Mutations in a minibinder against ribosome-binding factor A

The target is ribosome-binding factor A from candidate division TM6 bacterium RIFCSPHIGHO2_12_FULL_32_22.

Target sequence: MSFSRLSDIKRNQKESLIFRVISDLYLQASLEDKNLIGLIPTRASLSSDKSKCFIMFYDPDGLEAFKKKLEILKLYKPSIRAALAKKIKSRYVPDLAFKFDEQFEKEQKIHEILDKVKKEDKF

Starting binder: QSLKQLIIMVEFLLKLAEKFYEKYEEESEKGGNPELIEIYKEFYIFFLDAALNLAEELLKKKKKKKKKKKKQ

A model of the two together, with the target as the first chain:
């Protein structure tokens, strides 16, 4: 039990570090390539064996806008992974997958509708 | 059936989805039952979709009420 808990804590700490590093690298890339501007990194999740890391993004302009920026992100992926390797000082660097955060989009839509309806009814 | 009741139901479904996401994270972090982890994830998605569908119905009903007031 305590060994399992320690392993989970280390995994969560690594996920948090990767997310912060990738968010910063994305910001740097967007400053150099304005076609990348407009994405919001939302979460990072490691696979069970830590070989893969899913980086989730939200695009306020929707999935089709994200798909266009994804094509550009794919060109930067080797540079981003190399920079990640330098910053996390880990023997093994996970493979990166960039995905649209559909659930975050749904949450944003629900909140937008509630705000609109409440504002007009003055609850 | 009222707009206020629909708002309450949307908020309830959203909170329920958030609760199952919390359960999914907790079970995943402790390395728990894989079947239970998948069930919590499925409930999160289901209740979030239900909340969104109901929210869209709420918006439609709001627009219909607005049209009725304009015609009067």
């Amino acid at each position: 039990m305590s060994f399992s808990r320690l392993s989970d804590i280390k995994r969560n700490q690594k996920e948090s570090l990767i997310f912060r590093v990738i968010s910063d690298l994305y910001l740097q890339a967007s400053l150099e390539d304005k076609n990348l501007i407009g994405l919001i990194p939302t979460r990072a999740s490691l696979s069970s064996d830590k070989s893969k890391c899913f980086i989730m993004f939200y695009d306020p302009d929707g999935l089709e806008a994200f798909k266009k920026k994804l094509e550009i992100l794919k060109l930067y992926k080797p540079s981003i992974r190399a920079a990640l390797a330098k910053k996390i000082k880990s023997r093994y660097v996970p493979d990166l997958a960039f995905k649209f955060d559909e659930q975050f989009e749904k949450e944003q839509k629900i909140h937008e509708i509630l705000d609109k309806v409440k504002k007009e009814d003055k609850f | 059936q009222s707009l206020k009741q629909l708002i309450i139901m949307v908020e309830f479904l959203l909170k329920l989805a958030e609760k199952f996401y919390e359960k999914y994270e907790e079970e995943s972090e402790k390395g728990g039952n894989p079947e239970l982890i998948e069930i919590y994830k499925e409930f999160y998605i289901f209740f979030l979709d239900a909340a969104l569908n109901l929210a869209e119905e709420l918006l439609k009903k709001k627009k219909k009420k607005k049209k009725k007031k304009k015609k009067q």

Nothing here is measured in a lab: the structures and the effects of the mutations are all computed predictions.

The first candidate adds K4F and A55K to the starting binder, and predicted affinity falls sharply. Binder Lys4, on helix 1, has no lasting contact with the target, while Ala55, on helix 2, rests against target Ile113. The mutant cannot be placed reliably. A long, charged lysine may fit poorly against isoleucine, though the two mutations cannot be separated. The starting binder remains the baseline, the best design so far, on which each candidate is built.

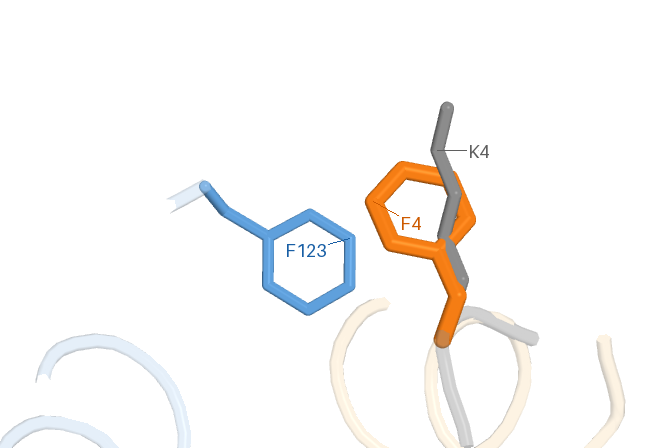
K4F near target Phe123, with the variant laid onto the baseline pose, the old side chain in gray, the new one in orange and the target residue in blue. The close-ups each come from a single predicted structure, whose polar contacts are dashed; a bond that most other predictions lack is treated as absent in the text.

With V10E and L59R, predicted affinity again falls steeply. In the baseline, binder Val10 lies against target Leu114 and binder Leu59 against target Ile113. Both mutations put a charge into a hydrophobic contact, which may be why no dependable pose emerges. Neither is kept.

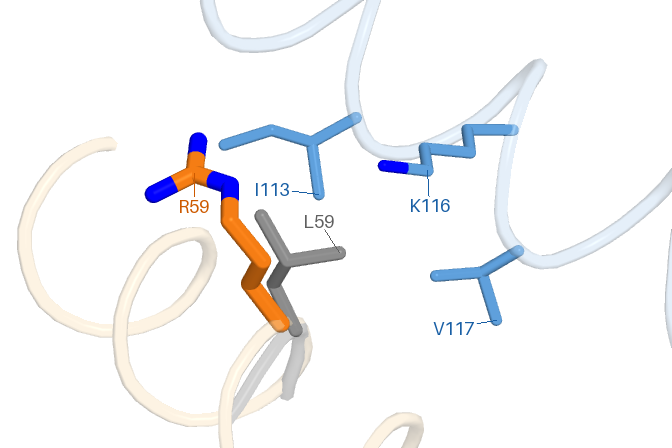
L59R laid onto the baseline pose, with target Ile113, Lys116 and Val117.

E11K and K30Q leave predicted affinity about the same, so the baseline stands. Binder Glu11 forms a salt bridge with target Lys118, whereas the new lysine only grazes target Leu114. Binder position 30 loses a faint contact with target Asp8. The salt bridge appears dispensable.

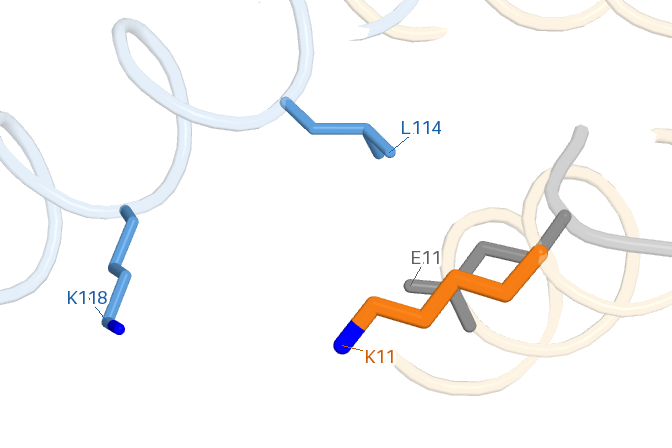
E11K beside target Leu114 and Lys118.

Pairing L52Q with L58T brings a large fall in predicted affinity, and the pair is dropped. Binder Leu52 sits against target Lys106 and Ile110, and glutamine keeps only Ile110. Binder Thr58 still meets target Val117, but the pose shifts, bringing binder Leu59 and Lys62 to that valine too. Both replacements are polar and probably cover this nonpolar surface less well than leucine.

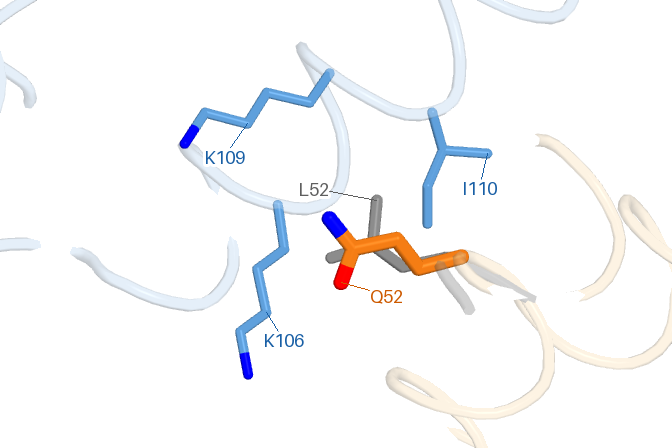
L52Q with target Lys106, Lys109 and Ile110.

The next candidate carries E29D and L58V, and predicted affinity holds steady. The shorter Asp29 gives up the binder's hydrogen bond to target Asn12. Binder Val58 preserves the packing against target Val117, whose backbone gains a hydrogen bond from binder Lys62. A smaller hydrophobic residue seems adequate at position 58, but the baseline is unchanged.

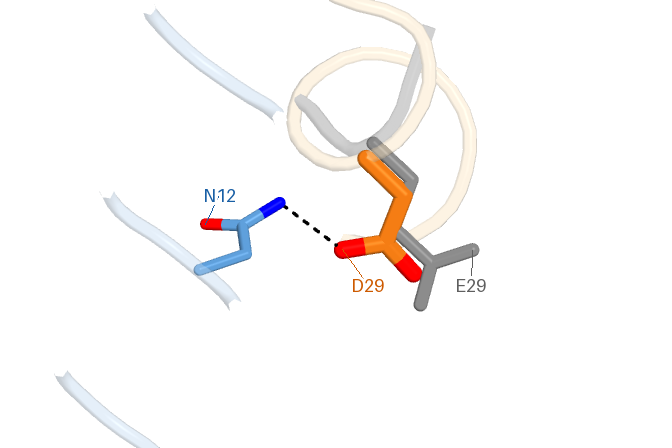
E29D near target Asn12, with the old binder laid onto the new pose.

When I45F accompanies A55K, predicted affinity falls a long way. Binder Ile45 only brushes target Gln103, while binder Ala55 packs against target Ile113, and the mutant has no reliable placement. A55K has now fared badly with two different partners, which casts suspicion on the lysine without isolating it. The candidate is discarded.

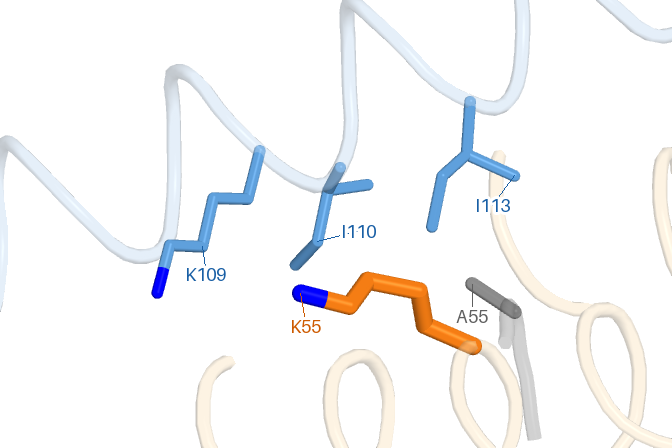
A55K with target Lys109, Ile110 and Ile113.

K4Y with K66V makes little difference to predicted affinity and is not adopted. Neither lysine nor tyrosine at binder position 4 holds a contact, and valine at 66 removes only a glancing one with target Glu120.

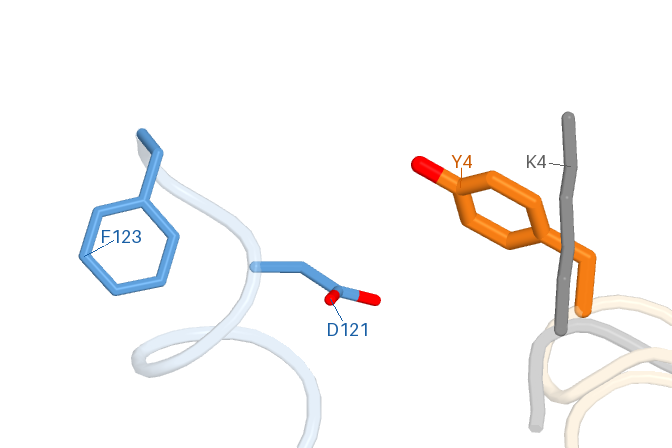
K4Y with target Asp121 and Phe123.

For F12G plus L48I, predicted affinity falls, and the baseline stays. Binder Leu48 lies across target Gln103, Lys106 and Glu107, and isoleucine no longer reaches Gln103. Binder position 12 has no persistent target contact before or after, but glycine tends to destabilize helices and could loosen the binder itself. Either change might be responsible.

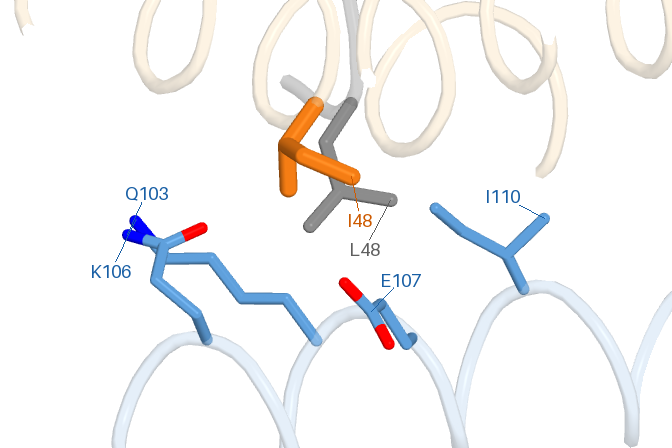
L48I among target Gln103, Lys106, Glu107 and Ile110.

After L14W and K66Y, predicted affinity is essentially unchanged. Binder Leu14 contacts target Ile110, and tryptophan extends that contact to Glu107, His111 and Leu114. Binder Tyr66 loses the lysine's light touch on target Glu120. There appears to be room for a large ring at position 14, but the wider contact brings no net gain, and neither mutation is retained.

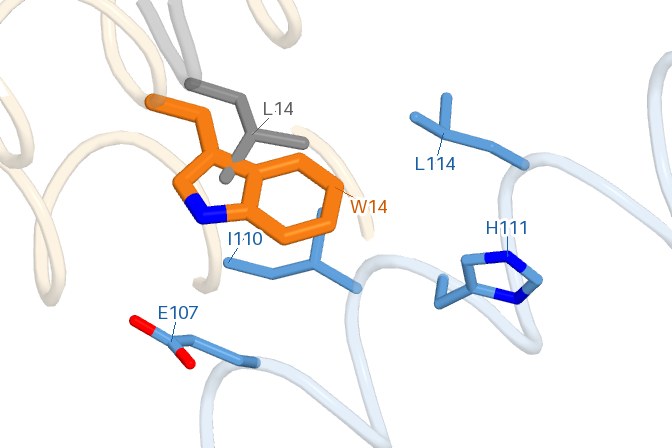
L14W with target Glu107, Ile110, His111 and Leu114.

S28K and K62W come next, and predicted affinity rises. Binder Ser28 hardly reaches target Arg11, whereas the longer, positive lysine forms a salt bridge with target Glu15. Binder Lys62 lies against target Glu120 and pairs with Asp121. Tryptophan instead covers target Lys116, Val117 and Glu120 and hydrogen bonds to Asp121, as suits a broad ring with an NH donor. Either mutation could supply the gain, and both enter the baseline.

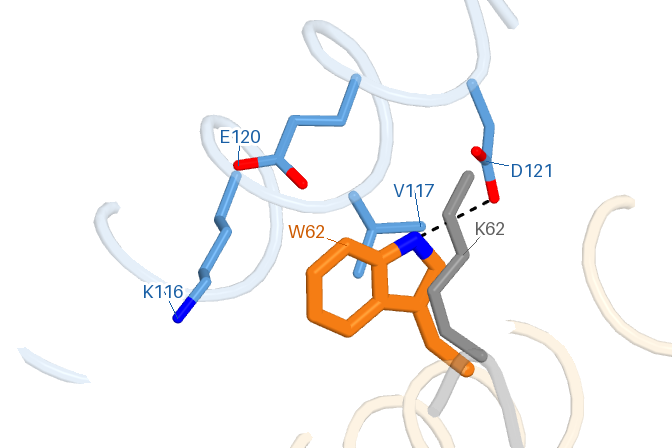
K62W with target Lys116, Val117, Glu120 and Asp121.

On this baseline, L48I and E56D keep predicted affinity level and are not carried forward. Binder Ile48 retains target Lys106 and Glu107 but lets go of Gln103 and Ile110, while either acid at binder position 56 just skims target Ile113. New hydrogen bonds from binder Lys28 and Glu29, to target Ser45 and Asn12 respectively, may compensate. This hints that F12G drove the earlier fall, although the baselines differ.

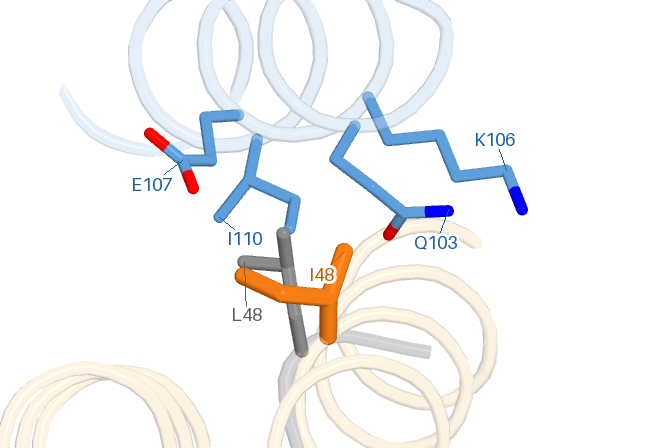
L48I with target Gln103, Lys106, Glu107 and Ile110.

Combining L14V and A55W makes predicted affinity fall heavily, so both are set aside. Binder Val14 still contacts target Ile110, and binder Trp55 now touches it along with target Ile113. The pose moves, however, and despite new contacts elsewhere, binder Leu48 and Asp49 lose their hold on target Lys106. A bulky ring in place of alanine plausibly pushes helix 2 out of position.

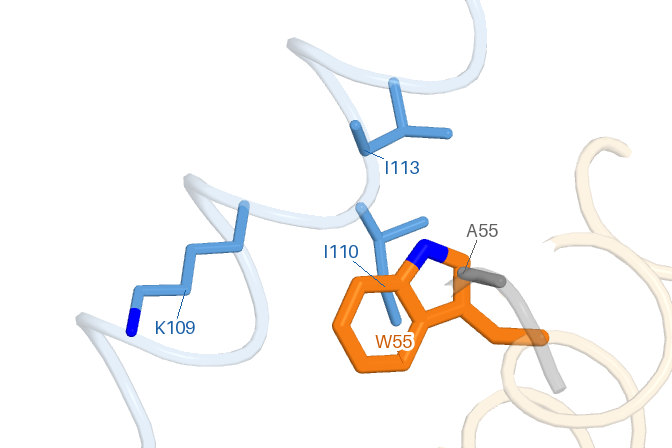
A55W beside target Lys109, Ile110 and Ile113.

With L48F and L52Y, predicted affinity falls. Both rings keep the leucines' contacts, and binder Tyr52 adds target Lys109. Although binder Tyr44 gains a hydrogen bond to target Gln103, the binder loses its hydrogen bonds to target Arg43 and Glu107 and its salt bridge to Glu15. The extra bulk may disturb these polar pairings, and the leucines stay.

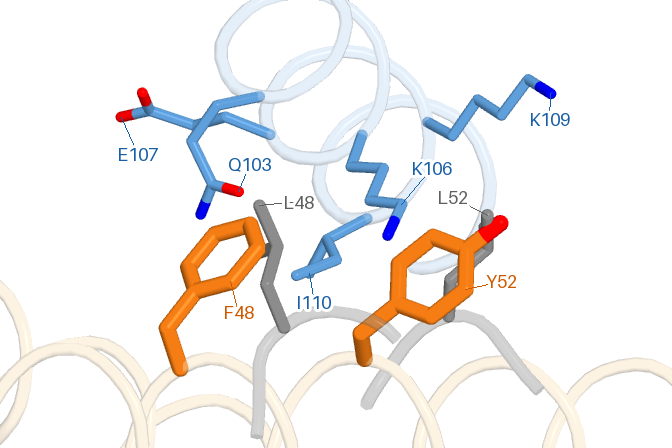
L48F and L52Y with target Gln103, Lys106, Glu107, Lys109 and Ile110.

E29L together with L59S has no clear effect on predicted affinity. Binder Leu29 settles against target Asn12, which the glutamate only grazes in this baseline, and binder Ser59 maintains the contact with target Ile113. Position 59 seems to accept a small polar residue, but neither mutation is taken up.

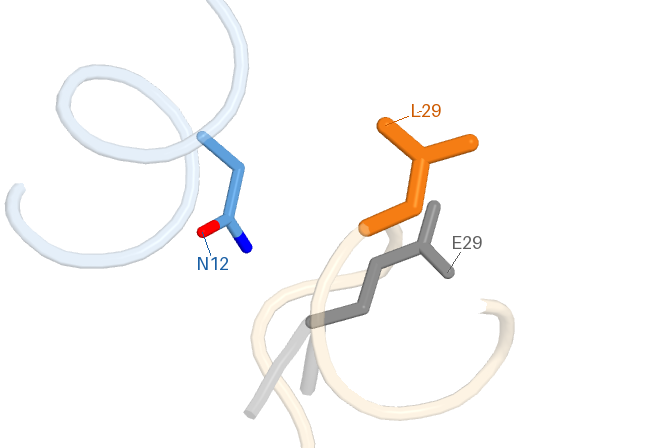
E29L next to target Asn12.

A candidate with E29Y and L48E shows a fall in predicted affinity and is dropped. Binder Tyr29 leans on target Asn12, much as leucine does. Binder Glu48 keeps its packing only with target Gln103 and puts a negative charge close to target Glu107. Binder Tyr44 loses its hydrogen bond to that glutamate, and the salt bridge to target Glu15 also disappears. Repulsion and poorer packing at position 48 are the likelier causes.

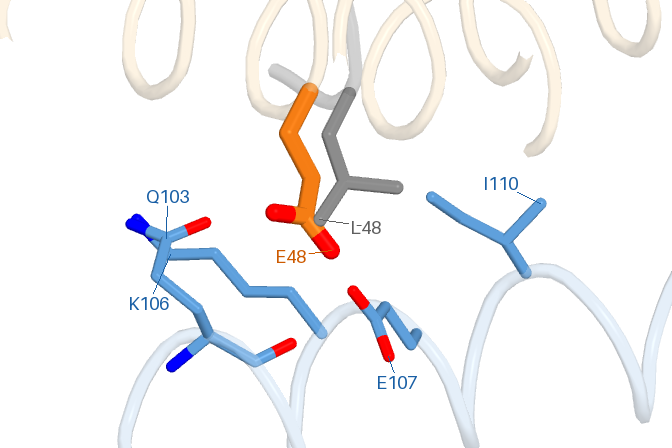
L48E among target Gln103, Lys106, Glu107 and Ile110.

L58R and K66Y produce a steep fall in predicted affinity. Binder Leu58 packs against target Val117, and in this baseline binder Lys66 forms a salt bridge with target Glu120. Neither replacement holds a contact, and binder Lys4 and Ile7 come away from target Phe123. K66Y was tolerated earlier, which points toward the arginine, but there was no salt bridge at 66 to lose then. The baseline stands.

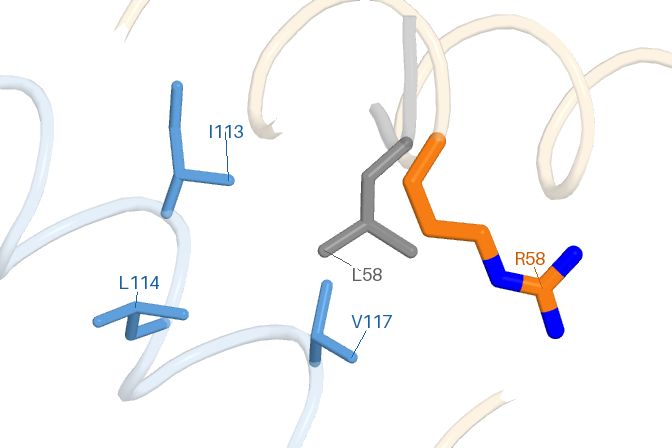
L58R with target Ile113, Leu114 and Val117.

When P34E and K70A are introduced, predicted affinity rises, and this candidate becomes the baseline. Binder Pro34, early in helix 2, has no stable target contact, whereas glutamate forms a salt bridge with target Arg11. Binder position 70 holds no contact in either form. The new charge pair is the more plausible source of the gain, though it is not tested alone.

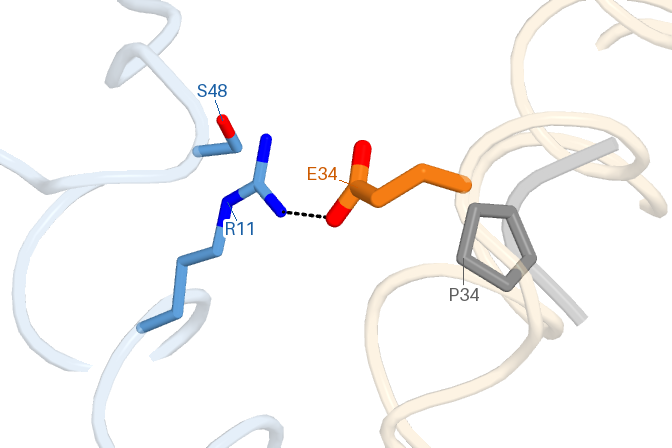
P34E with target Arg11 and Ser48.

With G31N and A55Y, predicted affinity falls far below the baseline, and neither is kept. In the binder's loop, position 31 trades a faint contact with target Asp8 for packing against Gln13. Binder Tyr55 meets target Ile110 and Ile113 as alanine does, but the pose changes and helix 2 loses contacts with target Gln103 and Lys106. The resemblance to the A55W candidate suggests crowding at 55, although the loop change may contribute.

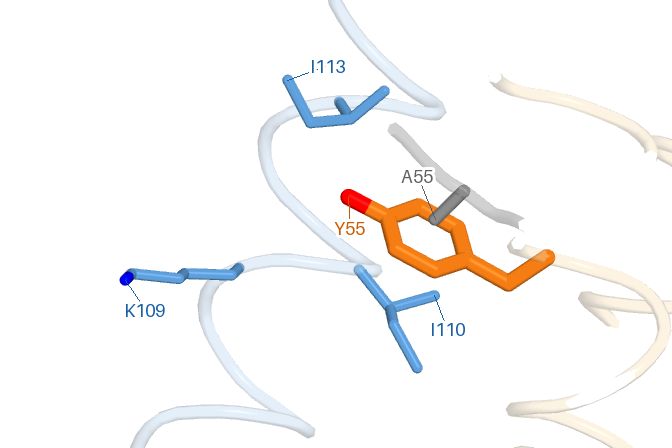
A55Y beside target Lys109, Ile110 and Ile113.

K4R and E29A leave predicted affinity roughly where it is and are not adopted. The binder's packing at position 4 against target Phe123, and at 29 against target Asn12, fades to light contact. Neither interaction seems to contribute much.

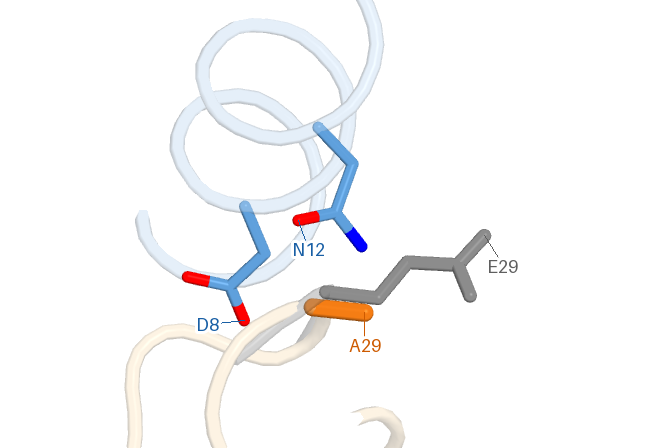
E29A near target Asp8 and Asn12.

The best design overall carries S28K, P34E, K62W and K70A. Its predicted affinity is higher than the starting binder's, and its interface is modelled with confidence.

Final binder: QSLKQLIIMVEFLLKLAEKFYEKYEEEKEKGGNEELIEIYKEFYIFFLDAALNLAEELLKKWKKKKKKKAKQ

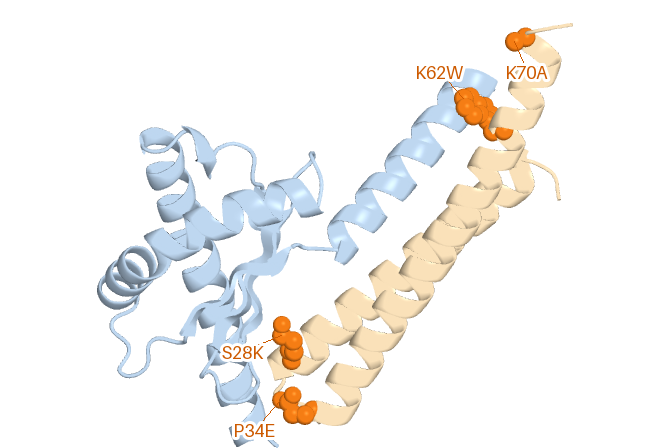
The whole final complex, with the target in pale blue, the binder in pale orange and the side chains that differ from the start as orange spheres.

The predictions favor a binder that lays nonpolar side chains along target Ile110, Ile113, Leu114 and Val117, mainly from binder positions 10, 14, 52, 55, 58 and 59, with binder Leu48 extending the strip to target Gln103, Lys106 and Glu107. They favor alanine at 55 and leucine at 48 and 52, and Val10 is best left nonpolar on the limited evidence available. There is some latitude for tryptophan at 14, valine at 58, serine at 59 and perhaps isoleucine at 48.

Around that strip, the predictions favor tryptophan at binder position 62, over target Lys116, Val117 and Glu120, and complementary charges at the far end of the interface: binder Lys28 for target Glu15, and binder Glu34 for target Arg11. Binder Tyr21, Tyr44 and Asp49 make polar contacts with target Arg43, Glu107 and Lys106 respectively, though none is tested by mutation. Binder positions 4, 11 and 29 appear forgiving.

Because all the mutations come in pairs, these preferences are inferences. The changes to avoid are those that accompany falls in predicted affinity: large side chains at binder position 55, charges at 10, 48, 58 or 59, polar residues at both 52 and 58, aromatic rings at both 48 and 52, and probably glycine at position 12 within helix 1.